Mutating a minibinder against a bacterial phosphocarrier protein

The target is a bacterial phosphocarrier protein with this sequence: MIQKSVLIINKLGLHARAAAKLVSTASAFSSQLKIGKDGRMVDCKSIMSVMMLAASKGTELILTAEGSDEEAAVDAITDLIDRRFDEEE

The starting design is a 65-residue minibinder: GDPDEDLDELSAEELDELYRFIKREYEREKRTSGLSAAEFEREYGKVFREFEREYLARKRRKAAQ

Co-folded model of the target and the binder:
């Protein structure tokens, strides 16, 4: 099991397009993946839950992964977030 | 932030793809959540409808160009 802190750095945060990219990336892995803040953890594979999280730029989230591909999943999700979900800002 | 800014960066094709994806996932989650349809709509319906409203507004703007 991996637990890692990630920082939202894109201007618009976890809005619809970014949330869709997160869910699409997470869904490629078999591991159980959760992300959240303030003790509230949601399934990274649920677009509605991720969108309701409503994390803005500057928000620190906790990412957890448990499964056979947990390291690859964390790396992929972290990389996506660090690239600002491929948004220009 | 402003959801209109997010959708403004998308081409018409990308906007339609995003909408189809989110709508498909909304319907799938309704079936798999363990909630009744009414309970699911009460919990998540507002978020989906807000997105759908923004999608339709952007589609209307693109059609008027």
């Amino acid at each position: 099991m991996i637990q890692k802190s990630v920082l939202i750095i894109n201007k618009l945060g976890l809005h619809a397009r970014a949330a869709a990219k997160l869910v699409s990336t997470a869904s490629a892995f078999s591991s159980q993946l959760k992300i959240g803040k303030d003790g509230r953890m949601v399934d990274c594979k649920s677009i509605m839950s991720v969108m309701m999280l409503a994390a803005s730029k500057g928000t620190e989230l906790i990412l957890t992964a448990e499964g056979s591909d947990e390291e690859a999943a964390v790396d992929a999700i972290t990389d996506l977030i660090d690239r600002r979900f491929d948004e220009e800002e | 932030g402003d959801p209109d800014e997010d959708l403004d960066e998308l081409s018409a094709e990308e906007l339609d793809e995003l909408y189809r994806f989110i709508k498909r996932e909304y319907e799938r989650e309704k079936r798999t959540s363990g909630l009744s349809a009414a309970e699911f709509e009460r919990e998540y319906g507002k978020v989906f409808r807000e997105f759908e409203r923004e999608y339709l507004a952007r589609k209307r703007r693109k059609a008027a160009q």

All structures and binding effects here are computed, and it would take experiments to confirm them.

Round 1 tries F21I, and with this mutation the complex is predicted to be far less stable. F21, on the binder's first helix, rests against target A20. The variant cannot be placed on the target reliably, so its contacts are unknown, but a shorter, branched side chain probably cannot cover the surface that the flat ring does.

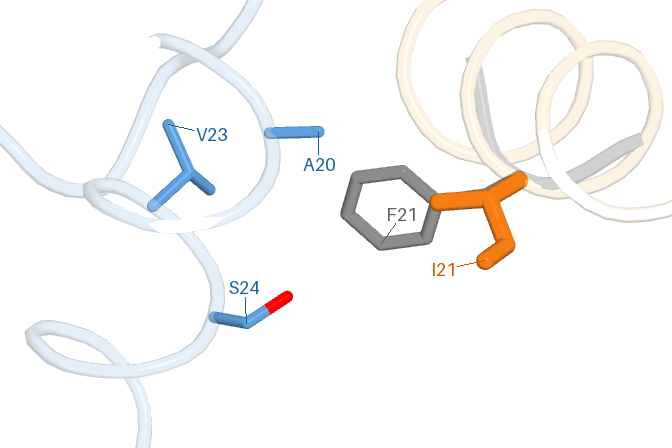
F21I laid onto the earlier design's pose, with the old side chain in gray, the new one in orange and target A20, V23 and S24 in blue. The close-ups each come from a single predicted structure, whose polar contacts are dashed; the text goes by what most predictions agree on, which may be fewer bonds.

In round 2, the modelled interaction of the E29S variant loses a great deal of strength against the starting design. E29, also on the first helix, hydrogen bonds to target S46 and the backbone of I47, and lies against S46 and M48. No dependable pose emerges with serine, which is likely too short to reach those partners.

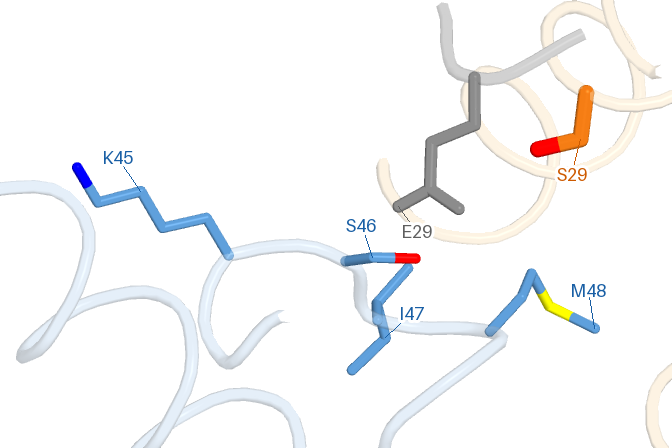
E29S beside target K45, S46, I47 and M48.

Round 3 compares Y44I with the starting design, and the better predicted binder is the starting design by far. Y44, on the binder's second helix, meets target M48 and M52. The variant's placement is uncertain, but methionines pack well against aromatic rings, and isoleucine presumably offers them too little surface.

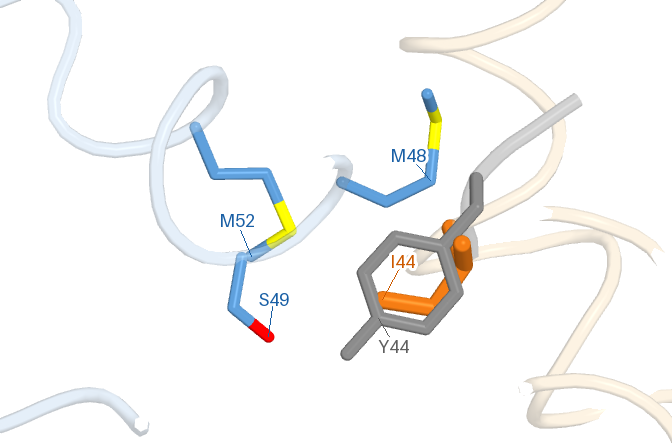
Y44I with target M48, S49 and M52.

In round 4, D6L is predicted to make the binder much less sticky toward the target. D6 sits in the binder's N-terminal loop and only grazes target L12 and H15, and the leucine variant has no trustworthy pose. Such light contacts do not explain so large a loss.

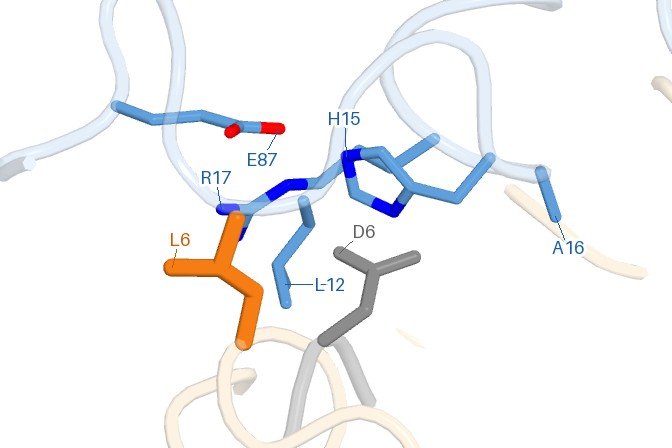
D6L laid onto the earlier design's pose, near target L12, H15, A16, R17 and E87.

If the binder instead takes D6F, in round 5, the complex is expected to be far less stable than the starting one. The aspartate's light touch on target L12 and H15 again gives way to an unresolved pose. With both hydrophobic replacements faring badly, the position may need its charge or polarity.

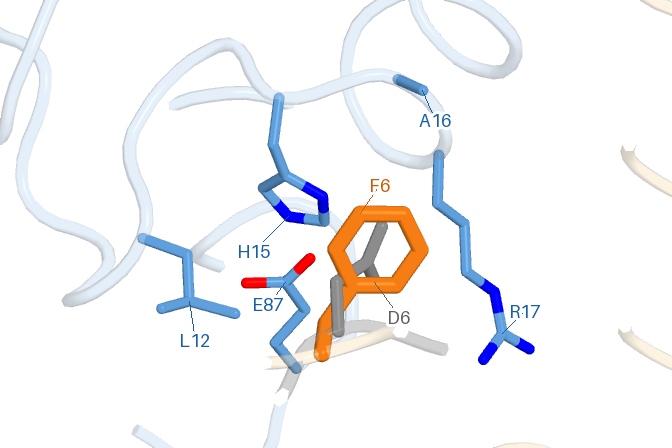
D6F near target L12, H15, A16, R17 and E87.

Round 6 brings E25G, and the computed interaction gains strength over the starting design. E25 on the first helix leans on target I47, whereas glycine only skims I47 and M48. Binder F21 now reaches target V23 and I47, and binder D6 settles against target R17, although binder E29 loses its backbone hydrogen bond. Removing a charged side chain from this hydrophobic patch may let the helix seat more closely. E25G is carried forward.

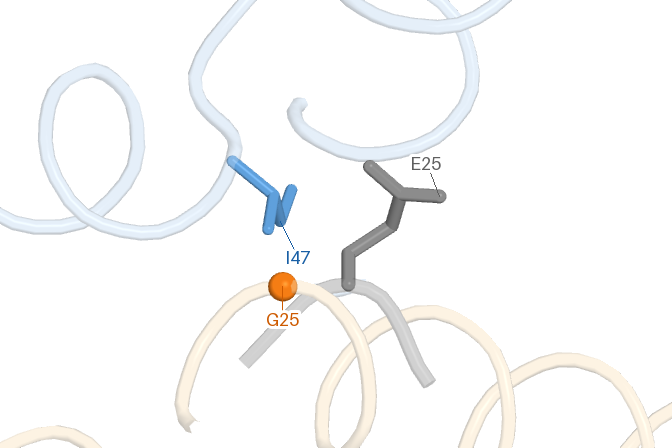
E25G next to target I47.

Round 7 sets I22V against the best design so far, and neither is clearly the better predicted binder. I22 on the first helix touches target A16 and M51, while valine keeps only M51. The A16 contact from this position seems dispensable, but the mutation is not kept.

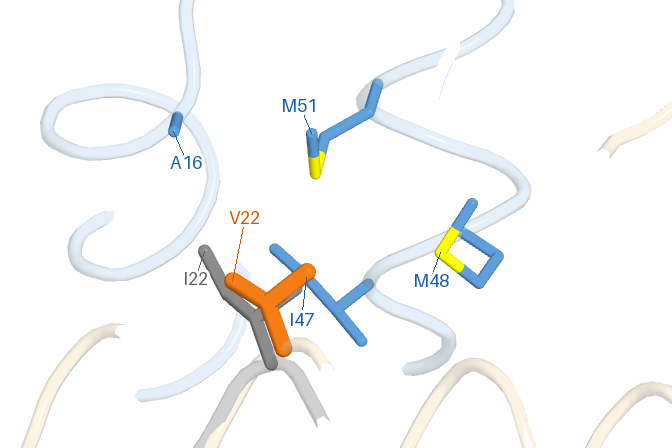
I22V among target A16, I47, M48 and M51.

In round 8, Y26H renders the binder less sticky in the prediction. Either ring at this first-helix position lies on target M48. Elsewhere, binder E43 gains a salt bridge to target R40 and contact with M52, while binder L18 and I22 lose target R17 and A16, respectively. The smaller, more polar histidine may be a poorer partner for methionine and may shift the helix.

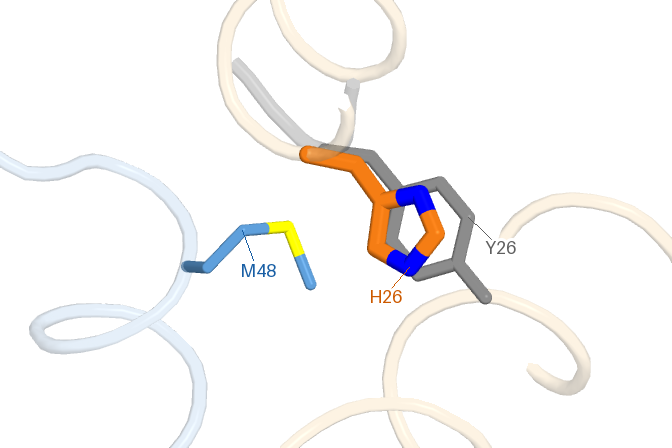
Y26H against target M48.

Assuming the binder acquires L10W, in round 9, the modelled complex is less stable. Tryptophan in this loop position contacts target R17 just as leucine does. However, binder D6 loses its packing on that arginine and its hydrogen bond to the arginine's backbone, and binder E9 loses its salt bridge to it. The bulky ring probably crowds out its neighbours.

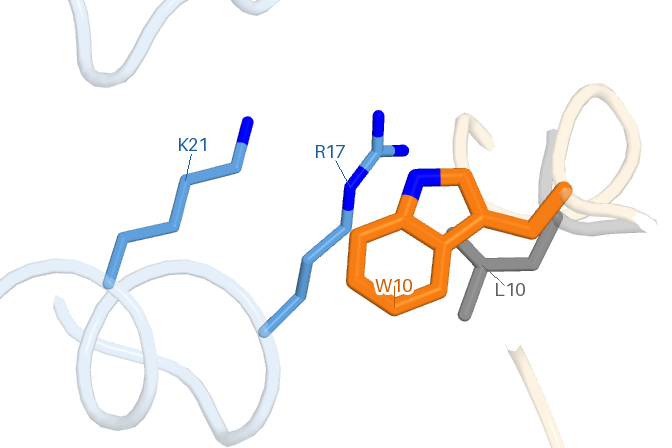
L10W with target R17 and K21.

Round 10 tests V47I, whose predicted interaction keeps about the strength of the best design so far. V47 on the binder's second helix nestles among target M48, M51 and M52, and isoleucine retains M51 and M52. Binder F51 also loses target M51, and binder D6 its hydrogen bond to the target R17 backbone. The extra carbon appears to buy nothing, so valine stays.

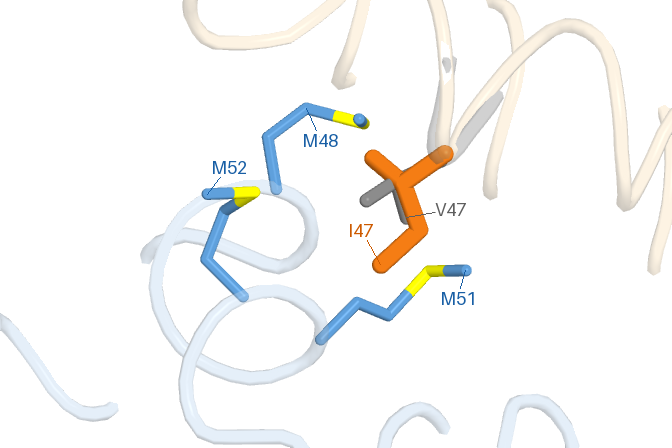
V47I facing target M48, M51 and M52.

Round 11 introduces E43K, and between this variant and the best design so far, the better predicted binder is the variant. Glutamate and lysine alike only brush target M52 from the second helix. The contact changes lie elsewhere: binder E29 gains packing on target S46 and hydrogen bonds to the I47 and M48 backbone, while binder D6 loses its bond to the target R17 backbone. The charge reversal may help E29 seat, though the contacts do not show how. E43K is carried forward with E25G.

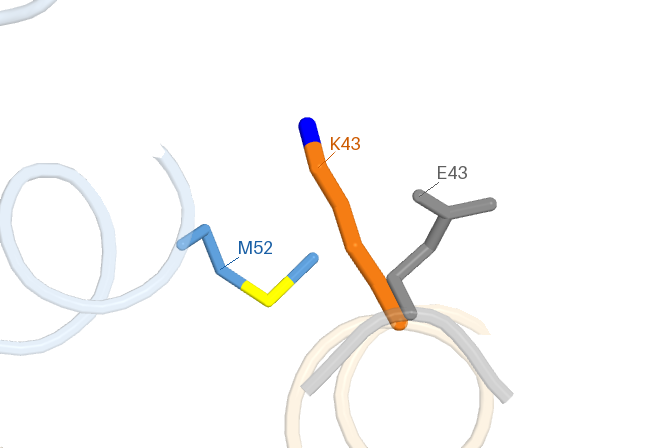
E43K near target M52.

In round 12, E9P is predicted to leave the binder about as sticky as before. By now E9, in the binder's loop, hardly reaches target R17, while proline rests against it. Binder E5 gains a salt bridge to target K11, and binder D6 trades packing on target R17 for backbone-mediated hydrogen bonds with A16 and R17. These changes seem to cancel, and E9 stays.

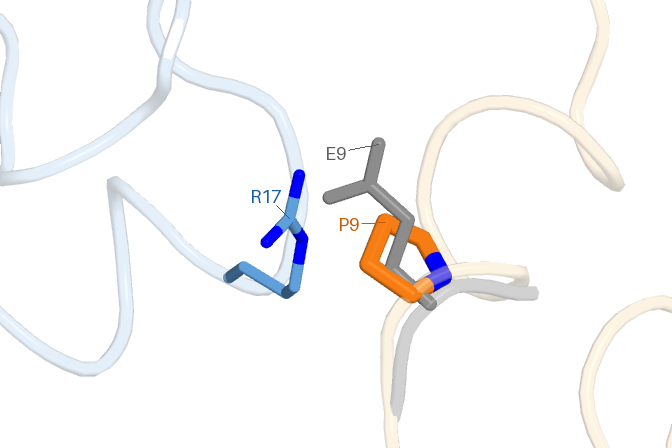
E9P beside target R17.

With I22T, in round 13, the complex is expected to be far less stable. Binder I22 at this stage contacts target I47 and M51, and threonine holds only M51. Binder D6 loses its packing on target L12 and R17 and its salt bridge to R17, although binder L18 and F48 pick up target A16 and M48, respectively. Since the similarly shaped valine is tolerated in an earlier background, the likely problem is a hydroxyl in a hydrophobic site.

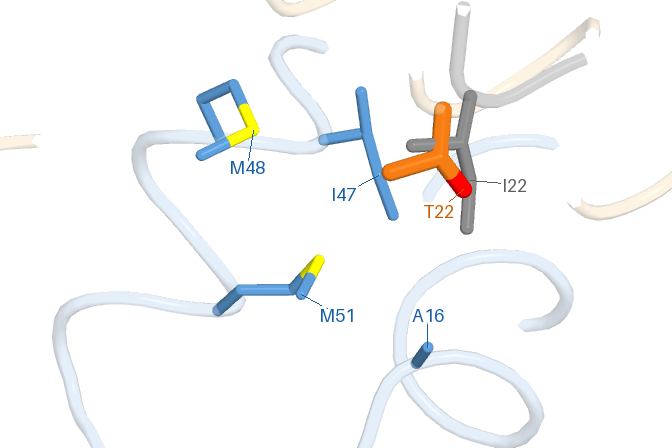
I22T among target A16, I47, M48 and M51.

In round 14, the L56R variant roughly matches the computed interaction strength of the best design so far. Neither side chain makes lasting contact with the target from this spot on the second helix. Binder E5 gains a salt bridge to target K11 and binder D6 a hydrogen bond to target H15, without evident benefit. The mutation is not kept.

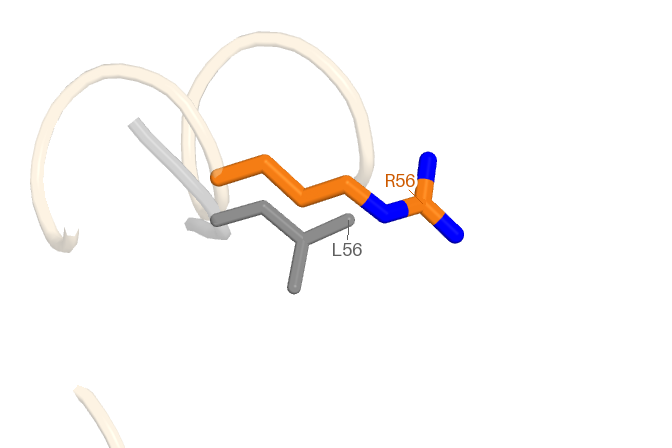
L56R, with no target residue close enough to draw.

Round 15 weighs Y26F against the best design so far, and the better predicted binder is the one with tyrosine. Phenylalanine still lies on target M48, and the backbone of binder D6 gains a hydrogen bond to target R17. But binder E29 loses its packing on target S46 and its bonds to the I47 and M48 backbone. Taken with Y26H, this suggests that both tyrosine's ring and its hydroxyl matter, the latter perhaps by helping to position E29.

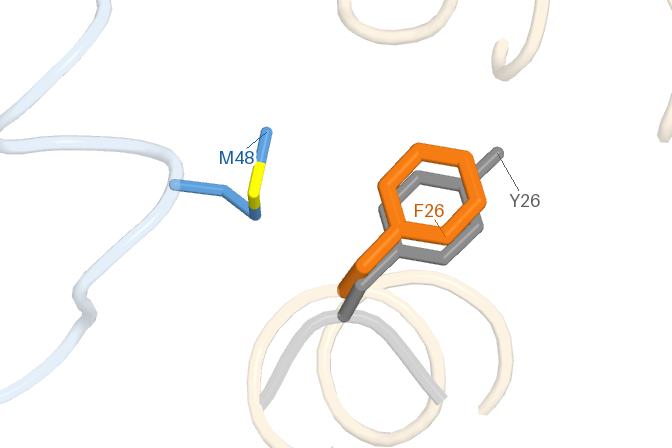
Y26F against target M48.

In round 16, D4E makes the modelled binder no more or less sticky to any clear degree. Neither acid engages the target steadily from this loop position, and the only gain is a hydrogen bond from binder D6 to target H15. That fits a conservative swap outside the interface, and D4 stays.

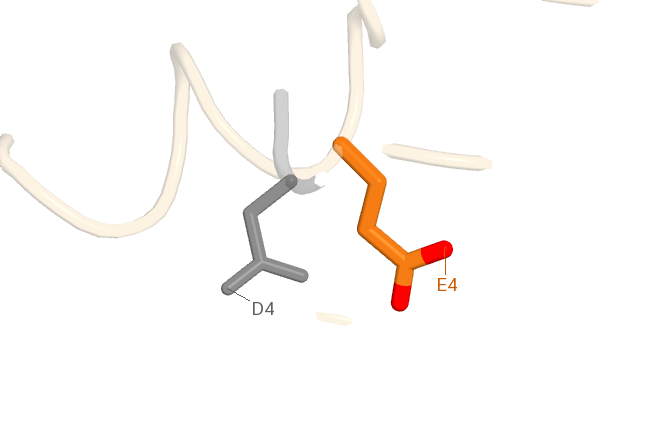
D4E with the old binder laid onto the new pose and no target residue close enough to draw.

The best design overall carries E25G and E43K, has a confidently modelled interface, and is predicted to bind far better than the starting design: GDPDEDLDELSAEELDELYRFIKRGYEREKRTSGLSAAEFERKYGKVFREFEREYLARKRRKAAQ

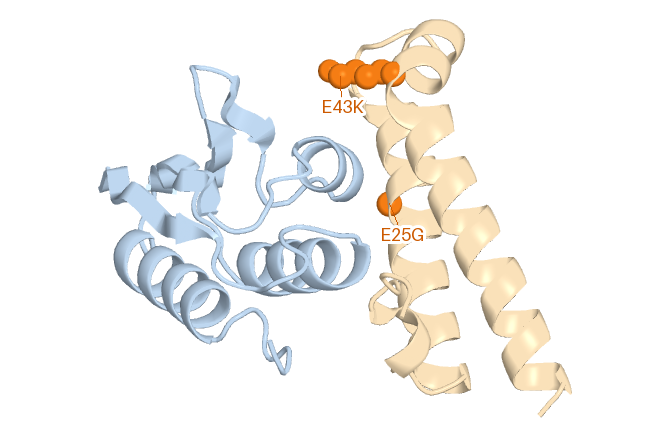
The whole final complex, with the target in pale blue, the binder in pale orange and the side chains that differ from the start as orange spheres.

For this target, the predictions favor a hydrophobic face built from both binder helices. They favor an aromatic ring at binder position 21 over target A20, V23 and I47, and tyrosines at 26 and 44 against target M48, with Y44 also touching target M52 and hydrogen bonding to S49. Binder positions 22 and 47, next to target M51, accept either isoleucine or valine. Around this core, the preferred polar residues are glutamate at 29, which reaches target S46 and the I47 and M48 backbone, and aspartate at 6, which ends up in a salt bridge with target R17 while binder L10 and L18 lie against that arginine.

Glycine at binder position 25 and lysine at 43 are each favored over glutamate, apparently through the contacts of other residues, while the swaps tried at 4, 9 and 56 make little difference. The predictions argue against trading the rings at 21 or 44 for isoleucine, replacing Y26 with histidine or phenylalanine, shortening E29, or putting a polar group at 22, a hydrophobic one at 6 or a bulky ring at 10.